# Side-chain replacements in a nanobody directed at a polyketide cyclase/dehydrase

The target was a polyketide cyclase/dehydrase from Gammaproteobacteria: MSQHHIRITQDSARPVGELFAALADHNKLNKVFLIPVRRIRDGQPDVNGAGSVRRMGPPPLGIEETVTAAQADEFIEYRITRNGGPVRNHKGRLDFAATERGSQVTWTIDFEAPLAPIGRALELGLSQALKMGLKRIA

The starting nanobody, numbered sequentially along its chain, was: QVQLVESGGGLVQAGGSLRLSCAASGFLSGINLMAWFRRAPGKEREFVAAIIIGNDETFYTDSVKGRFTISRDHAKNTVSLQMNSLRPEDTAVYYCATALPFRGYDYWGQGTRVTVSA

The two are predicted to dock like this:
Amino acid sequence: MSQHHIRITQDSARPVGELFAALADHNKLNKVFLIPVRRIRDGQPDVNGAGSVRRMGPPPLGIEETVTAAQADEFIEYRITRNGGPVRNHKGRLDFAATERGSQVTWTIDFEAPLAPIGRALELGLSQALKMGLKRIA
Amino acid sequence: QVQLVESGGGLVQAGGSLRLSCAASGFLSGINLMAWFRRAPGKEREFVAAIIIGNDETFYTDSVKGRFTISRDHAKNTVSLQMNSLRPEDTAVYYCATALPFRGYDYWGQGTRVTVSA
């Protein structure tokens, strides 16, 4: 198994509460990834918070991700819980901060892959998608 | 669907060279790498080399480093494996493969036979 790490930081002129709201809403993540994204299970007490699940991509092929922890305007933590294919030990995290000129988000993803080229290809593809998508909504 | 067609296999003496090609056709969206695998008689398929779509970064199994070179032609959607300093242990059916994100290797060619005689 090879280890892979993604870290993308994006500045925004938006207040931290607006940036957080834009990225916490599962049903708006298609604006980042340009694929279908839907919340398929509500969290409690926040429908997009801990325990919520999103499907990334068209059914039945979509990856499911579960939010494991969240704190408004501070962070969101999640992992793949279904249809991750060969990927293992996946963990995603968004960290939010207010800045003098608005806000900043840092998106960290860690995962393992069975072969280095598979993991590297996914790392590069996800990094590019996140860079472009965060810039688009920032 | 993606179709992969290998060519360039054959018989060669040890120390010789061959160049394999893999032509990809069909719906290519979402493919993020192309790879060569090989299967020697009585053995499981093993990874040989890969190239990442987008930045052309390459990977090789240790036994072929310095002897094999993977490359691709962006205009023709082809991937080549230049095999130099061939050894009898390189005798195998060579397969081209490609993958979708989170799916692993989903598309395979029929294979091309390489035989390296002592």
């Amino acid at each position: 198994m090879s280890q892979h790490h993604i870290r993308i930081t994006q500045d925004s002129a938006r207040p931290v509460g607006e940036l957080f709201a834009a990225l916490a809403d599962h049903n708006k993540l298609n604006k980042v990834f340009l694929i279908p994204v839907r919340r398929i299970r509500d969290g409690q007490p926040d429908v997009n918070g801990a325990g919520s699940v999103r499907r990334m991509g068209p059914p039945p092929l979509g990856i499911e991700e579960t939010v494991t922890a969240a704190q408004a305007d501070e962070f969101i933590e999640y992992r793949i819980t279904r249809n991750g294919g060969p990927v293992r030990n996946h963990k995603g995290r968004l960290d939010f901060a207010a800045t003098e000129r608005g806000s900043q988000v840092t998106w960290t993803i860690d995962f393992e892959a069975p072969l280095a080229p598979i993991g590297r290809a996914l790392e590069l593809g996800l990094s590019q998608a996140l860079k472009m998508g965060l810039k688009r909504i920032a | 669907q993606v179709q992969l067609v290998e060519s360039g296999g054959g018989l060669v003496q040890a120390g010789g060279s061959l160049r394999l090609s893999c032509a990809a056709s069909g719906f290519l969206s979402g493919i993020n790498l192309m790879a060569w695998f090989r299967r020697a008689p009585g053995k499981e398929r093993e990874f040989v080399a890969a190239i990442i779509i987008g930045n052309d970064e390459t990977f090789y199994t240790d036994s072929v480093k310095g002897r094999f070179t993977i490359s691709r032609d962006h205009a023709k959607n082809t991937v080549s494996l230049q095999m130099n300093s061939l050894r009898p242990e390189d005798t195998a059916v060579y397969y081209c493969a490609t993958a979708l994100p989170f799916r692993g290797y989903d598309y395979w060619g029929q294979g091309t036979r390489v035989t390296v005689s002592a």

All structures and binding effects described here were computed, not measured.

## 1. Leu33Trp and Asn55Met

The predicted effect of Leu33Trp and Asn55Met on binding was strongly detrimental. In the starting design, Leu33 of CDR1 lay against target Ile118 and Ala121, while Asn55 of CDR2 grazed target Arg120 and Leu124. The variant could not be placed reliably, and neither replacement could be blamed separately. The starting design remained the template.

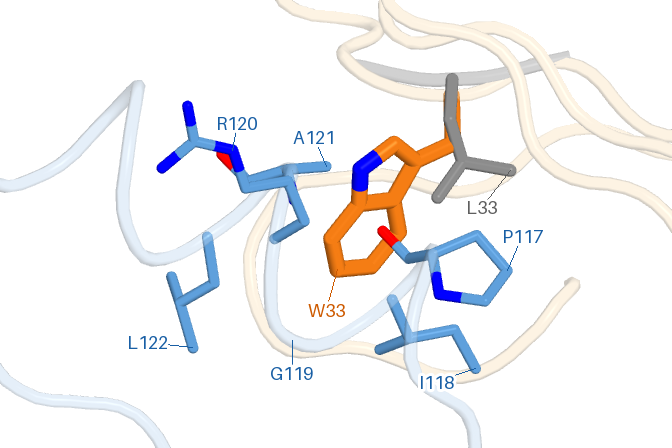
Leu33Trp overlaid on the earlier pose, with the old side chain gray, the new one orange and target residues Pro117 to Leu122 blue. The close-ups each come from a single predicted structure, whose polar contacts are dashed; the text goes by what most predictions agree on, which may be fewer bonds.

## 2. Phe59Pro

Phe59Pro appeared to impair predicted binding severely. Phe59 of CDR2 had covered Ala116, Pro117 and Arg120 on a target helix, and no dependable pose emerged without it. Proline probably sacrificed that broad aromatic contact and may also have distorted the binder's backbone.

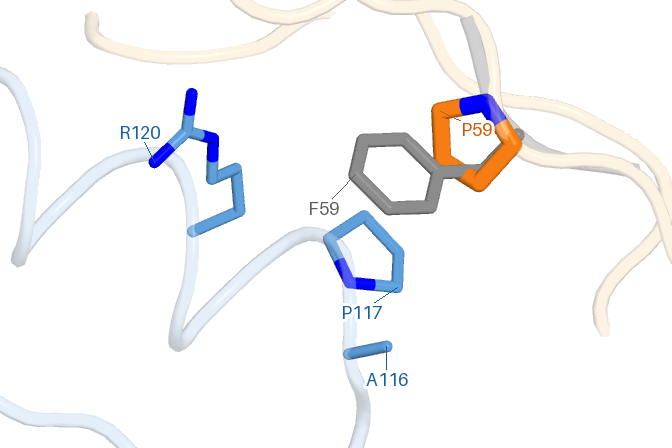
Phe59Pro overlaid on the earlier pose, beside target Ala116, Pro117 and Arg120.

## 3. Gly104Asn

The sequence containing Gly104Asn was predicted to bind much more tightly and became the template. Glycine at this CDR3 position had only brushed target Pro86, whereas asparagine rested against it, plausibly filling space beside that loop. The binder's Phe102 also gained contact with target Leu126, although it lost its backbone hydrogen bond to target Gly85.

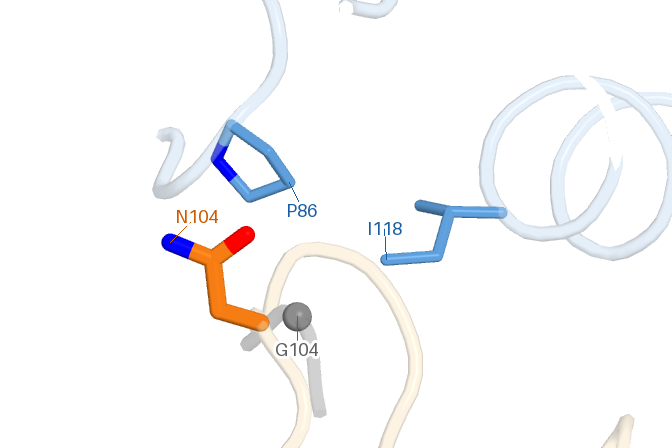
Gly104Asn with target Pro86 and Ile118.

## 4. Ile52Thr and Phe59Met

Introducing Ile52Thr and Phe59Met gave a steep decline in computed binding. In CDR2, Ile52 had contacted target Pro117 and Ala121, next to the patch under Phe59. The variant had no trustworthy pose. A smaller polar group and a flexible chain may have covered the helix less well, but their effects were not separated.

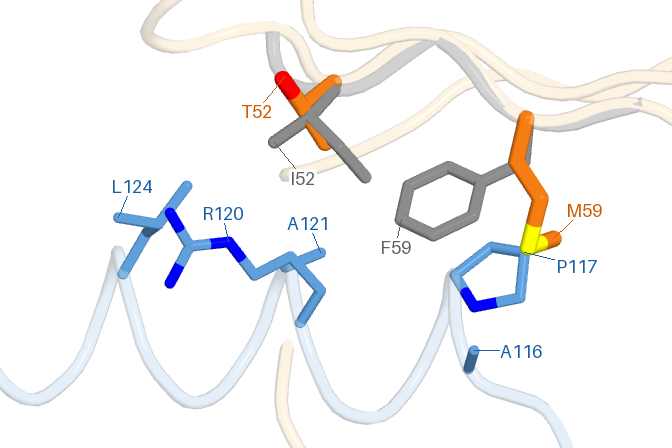
Ile52Thr and Phe59Met overlaid on the earlier pose, near target Pro117, Arg120 and Ala121.

## 5. Arg103Leu

Introduced into the template, Arg103Leu produced a loss in predicted binding. Arg103 of CDR3 had skimmed target Leu61, Pro86 and Ile118, while leucine found no lasting partner. The pose shifted, bringing binder Phe37 onto target Leu115 but separating Asn32 and Leu33 from target Ala121, and Phe102 from target Ile63. The cost may therefore have been indirect.

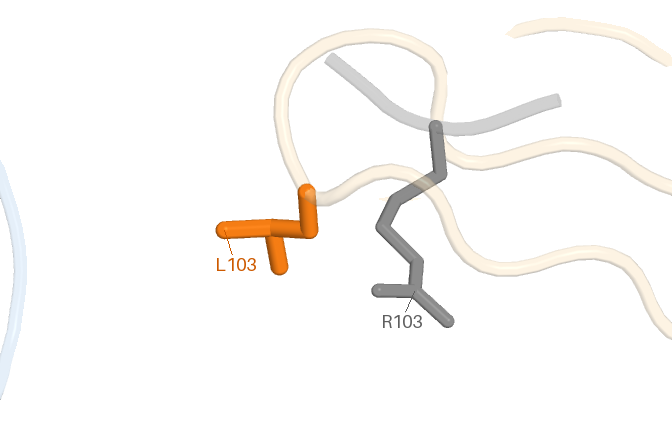
Arg103Leu, with the old binder overlaid on the new pose and no target residue close enough to draw.

## 6. Asn32Asp and Phe102Ile

The modelled effect of Asn32Asp with Phe102Ile was detrimental. Asn32 had hydrogen-bonded to the backbone of target Ala121, which aspartate, lacking a side-chain donor, scarcely reached. Phe102 had occupied a hydrophobic pocket formed by target Ile63, Ile80, Val87, Leu122 and Leu126, whereas the shorter isoleucine made only glancing contacts. Either loss could have contributed.

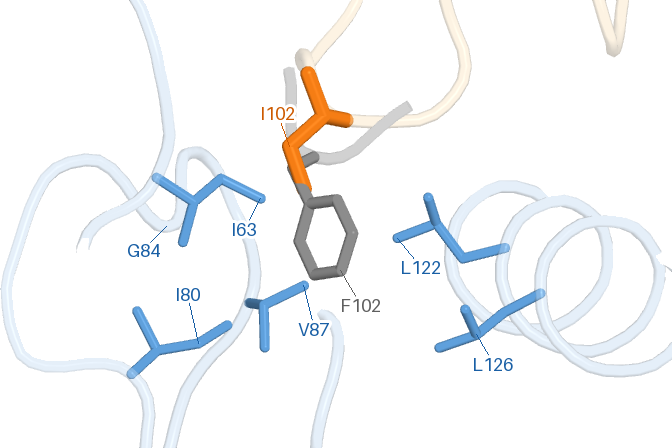
Phe102Ile among target Ile63, Ile80, Val87, Leu122 and Leu126.

## 7. Phe102Trp and Arg103Val

Phe102Trp with Arg103Val appeared to weaken predicted binding greatly. Tryptophan retained only Leu126 of the target pocket, suggesting that it was too large to enter. Val103 made no stable contact, and Asn104 left target Pro86. The round did not isolate either replacement.

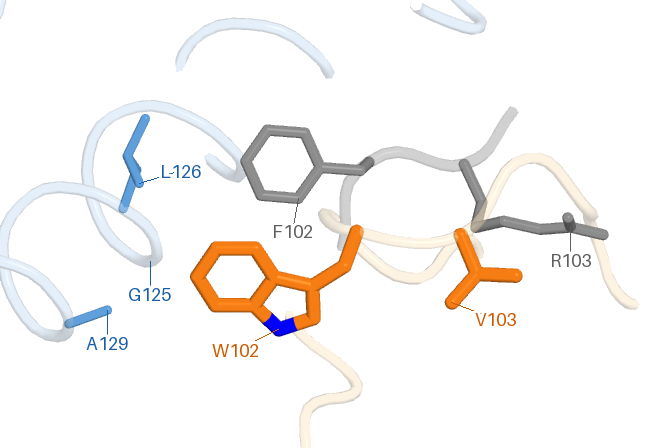
Phe102Trp and Arg103Val near target Gly125, Leu126 and Ala129, with the old binder overlaid on the new pose.

## 8. Phe102Tyr

The sequence containing Phe102Tyr was predicted to bind more loosely. Tyrosine kept target Ile63, Val87 and Leu122 but lost Ile80 and Leu126. Its added hydroxyl was probably ill suited to the nonpolar pocket, since burying a polar group without a partner is costly.

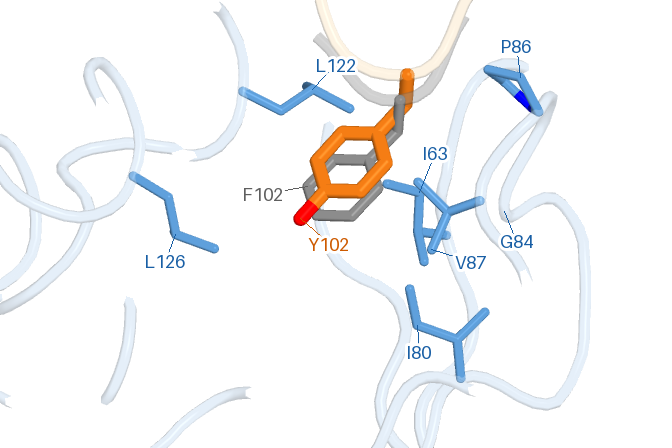
Phe102Tyr among target Ile63, Ile80, Val87, Leu122 and Leu126.

## 9. Asn32Ile and Tyr105Phe

Introducing Asn32Ile and Tyr105Phe improved computed binding, and both entered the template. Ile32 gave up the hydrogen bond to target Ala121 but lay against both Ala121 and Leu122, a plausible match for this nonpolar helix face. Phe105 contacted target Ile118 as tyrosine had, while Leu33 lost its contact there. The gain could be assigned only to the pair.

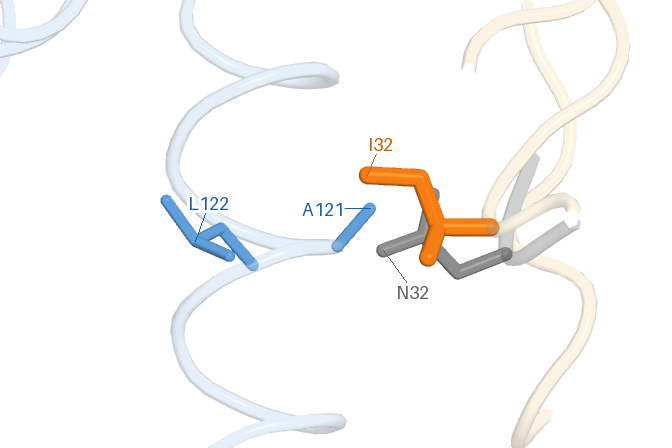
Asn32Ile beside target Ala121 and Leu122.

## 10. Ala50Phe

Placed in the template, Ala50Phe produced essentially no net change in predicted binding and was not retained. Ala50 of CDR2 had sat against target Pro117, whereas phenylalanine met Ala121 and Leu124 in a shifted pose. Leu33 and Ile52 also left target Pro117, while Ile32 reached target Gly125 and Ile52 reached target Leu124. Gains and losses seemingly cancelled.

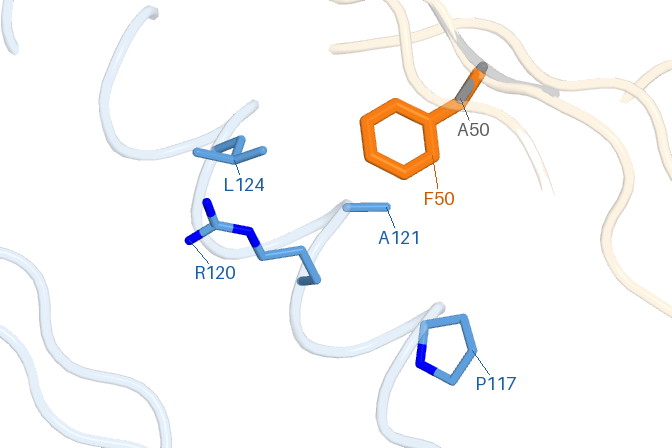
Ala50Phe near target Pro117, Ala121 and Leu124, with the old binder overlaid on the new pose.

## 11. Asn55Ser

The computed effect of Asn55Ser on binding was highly unfavorable. Asparagine had made only marginal contact with target Arg120 and Leu124. Serine met target Gln128, but the pose moved and Ile52 lost target Pro117. These contacts did not readily explain so large a decline.

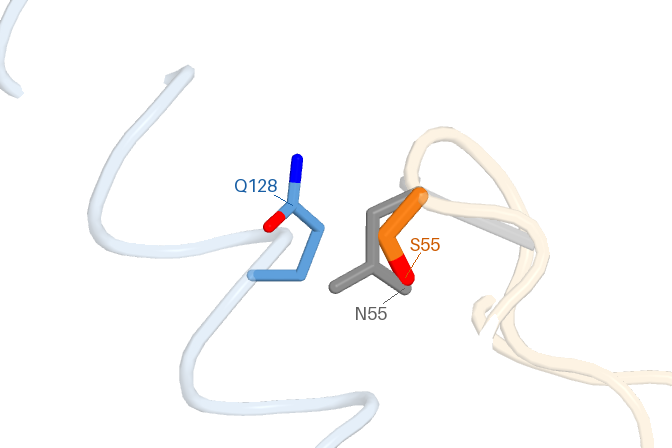
Asn55Ser beside target Gln128, with the old binder overlaid on the new pose.

## 12. Ile52Val and Arg103Leu

Ile52Val with Arg103Leu appeared to leave predicted binding about the same, and the template was kept. In a different pose, residue 52 exchanged target Pro117 and Ala121 for Leu124, and Leu103 engaged target Val87, Phe111 and Leu122 in place of arginine's faint loop contacts. These hydrophobic partners, which leucine lacked in round 5, may explain why no loss followed.

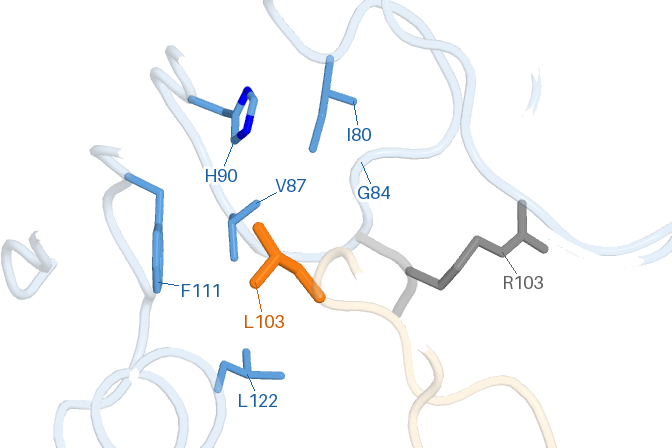
Arg103Leu near target Val87, Phe111 and Leu122, with the old binder overlaid on the new pose.

## 13. Gly54Leu and Asn104Gly

The sequence containing Gly54Leu and Asn104Gly was predicted to bind more tightly and became the template. Gly54 of CDR2 had lacked a steady partner, whereas leucine reached target Leu124 and Gln128. Ile52 traded target Pro117 for Arg120 and Leu124, and Leu33 regained target Ile118. Restoring Gly104 loosened the contact with target Pro86. Since asparagine had been favored in round 3, wider coverage of the helix was a plausible explanation, although Leu54 was never tested alone.

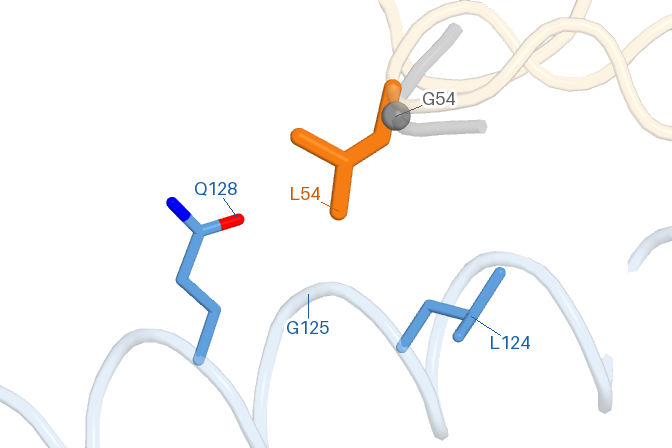
Gly54Leu with target Leu124, Gly125 and Gln128.

## 14. Asn55His and Phe105Asn

Introducing Asn55His and Phe105Asn brought a sharp decline in modelled binding. Histidine made fuller contact with target Leu124 than asparagine had, but Asn105 hardly reached target Ile118. Loss of the ring's hydrophobic contact may have mattered, though position 55 had itself been sensitive in round 11.

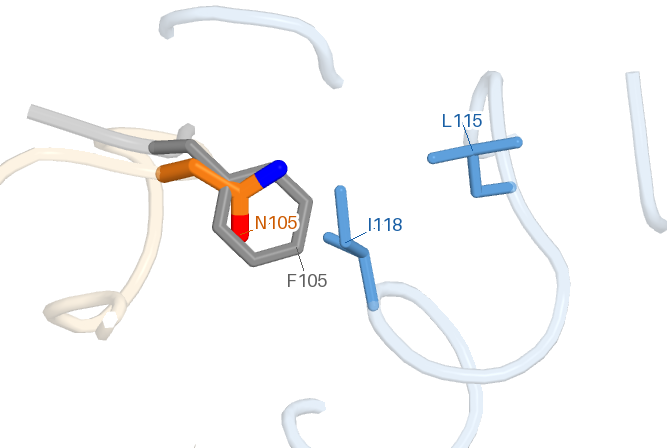
Phe105Asn beside target Leu115 and Ile118.

## 15. Leu33Tyr

Introduced into the template, Leu33Tyr reduced predicted binding. Tyrosine kept target Ile118 and Ala121 but lost Pro117. Ile52 returned to target Pro117 at the expense of Arg120 and Leu124, and Phe105 gained target Leu115. The larger ring probably disturbed the neighboring fit along the helix.

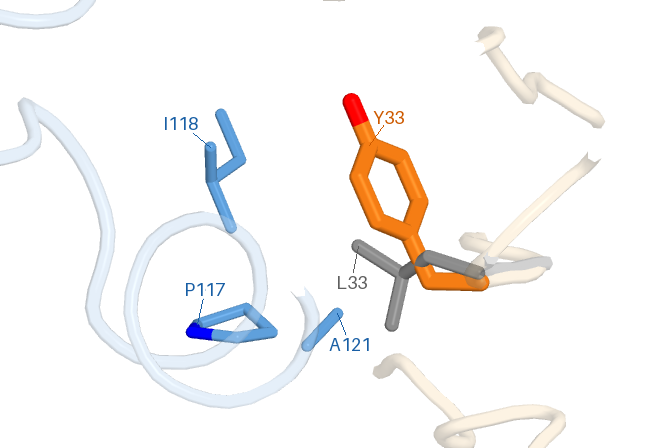
Leu33Tyr with target Pro117, Ile118 and Ala121.

## The final design and the target's preferences

The best design came from round 13 and was predicted to bind far better than the start. It carried Asn32Ile, Gly54Leu and Tyr105Phe: QVQLVESGGGLVQAGGSLRLSCAASGFLSGIILMAWFRRAPGKEREFVAAIIILNDETFYTDSVKGRFTISRDHAKNTVSLQMNSLRPEDTAVYYCATALPFRGFDYWGQGTRVTVSA

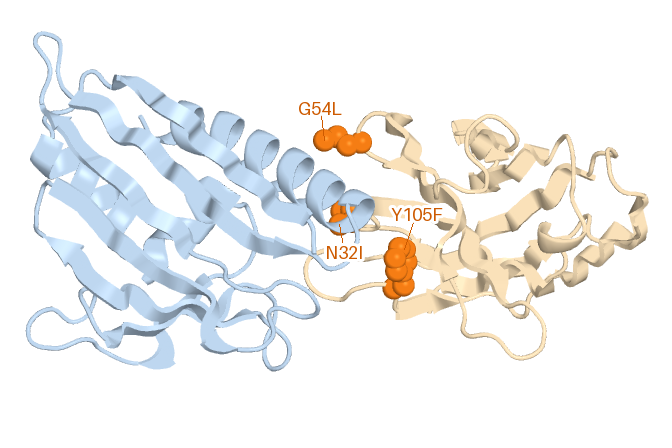
The final complex, with the target pale blue, the binder pale orange and side chains differing from the start as orange spheres.

The predictions favored hydrophobic coverage of two target features. The pocket lined by Ile63, Ile80, Val87, Leu122 and Leu126 was best served by phenylalanine at binder position 102. The target helix spanning Ala116 to Gln128 was best covered by aliphatic side chains at binder positions 32, 33, 52 and 54 and by aromatic rings at 59 and 105, although several of these were varied only in pairs. Binder Phe47 and Ala50 lay against target Pro117, and Glu57, which was never varied, formed a salt bridge with target Arg120.

The predictions disfavored variants with bulky aromatics at binder position 33, a small polar residue at 105, or any of the tested substitutes for Phe59 and Phe102. They also favored keeping Asn55 and gave no reason to replace Arg103, showing that a residue with little direct contact was not necessarily free to change.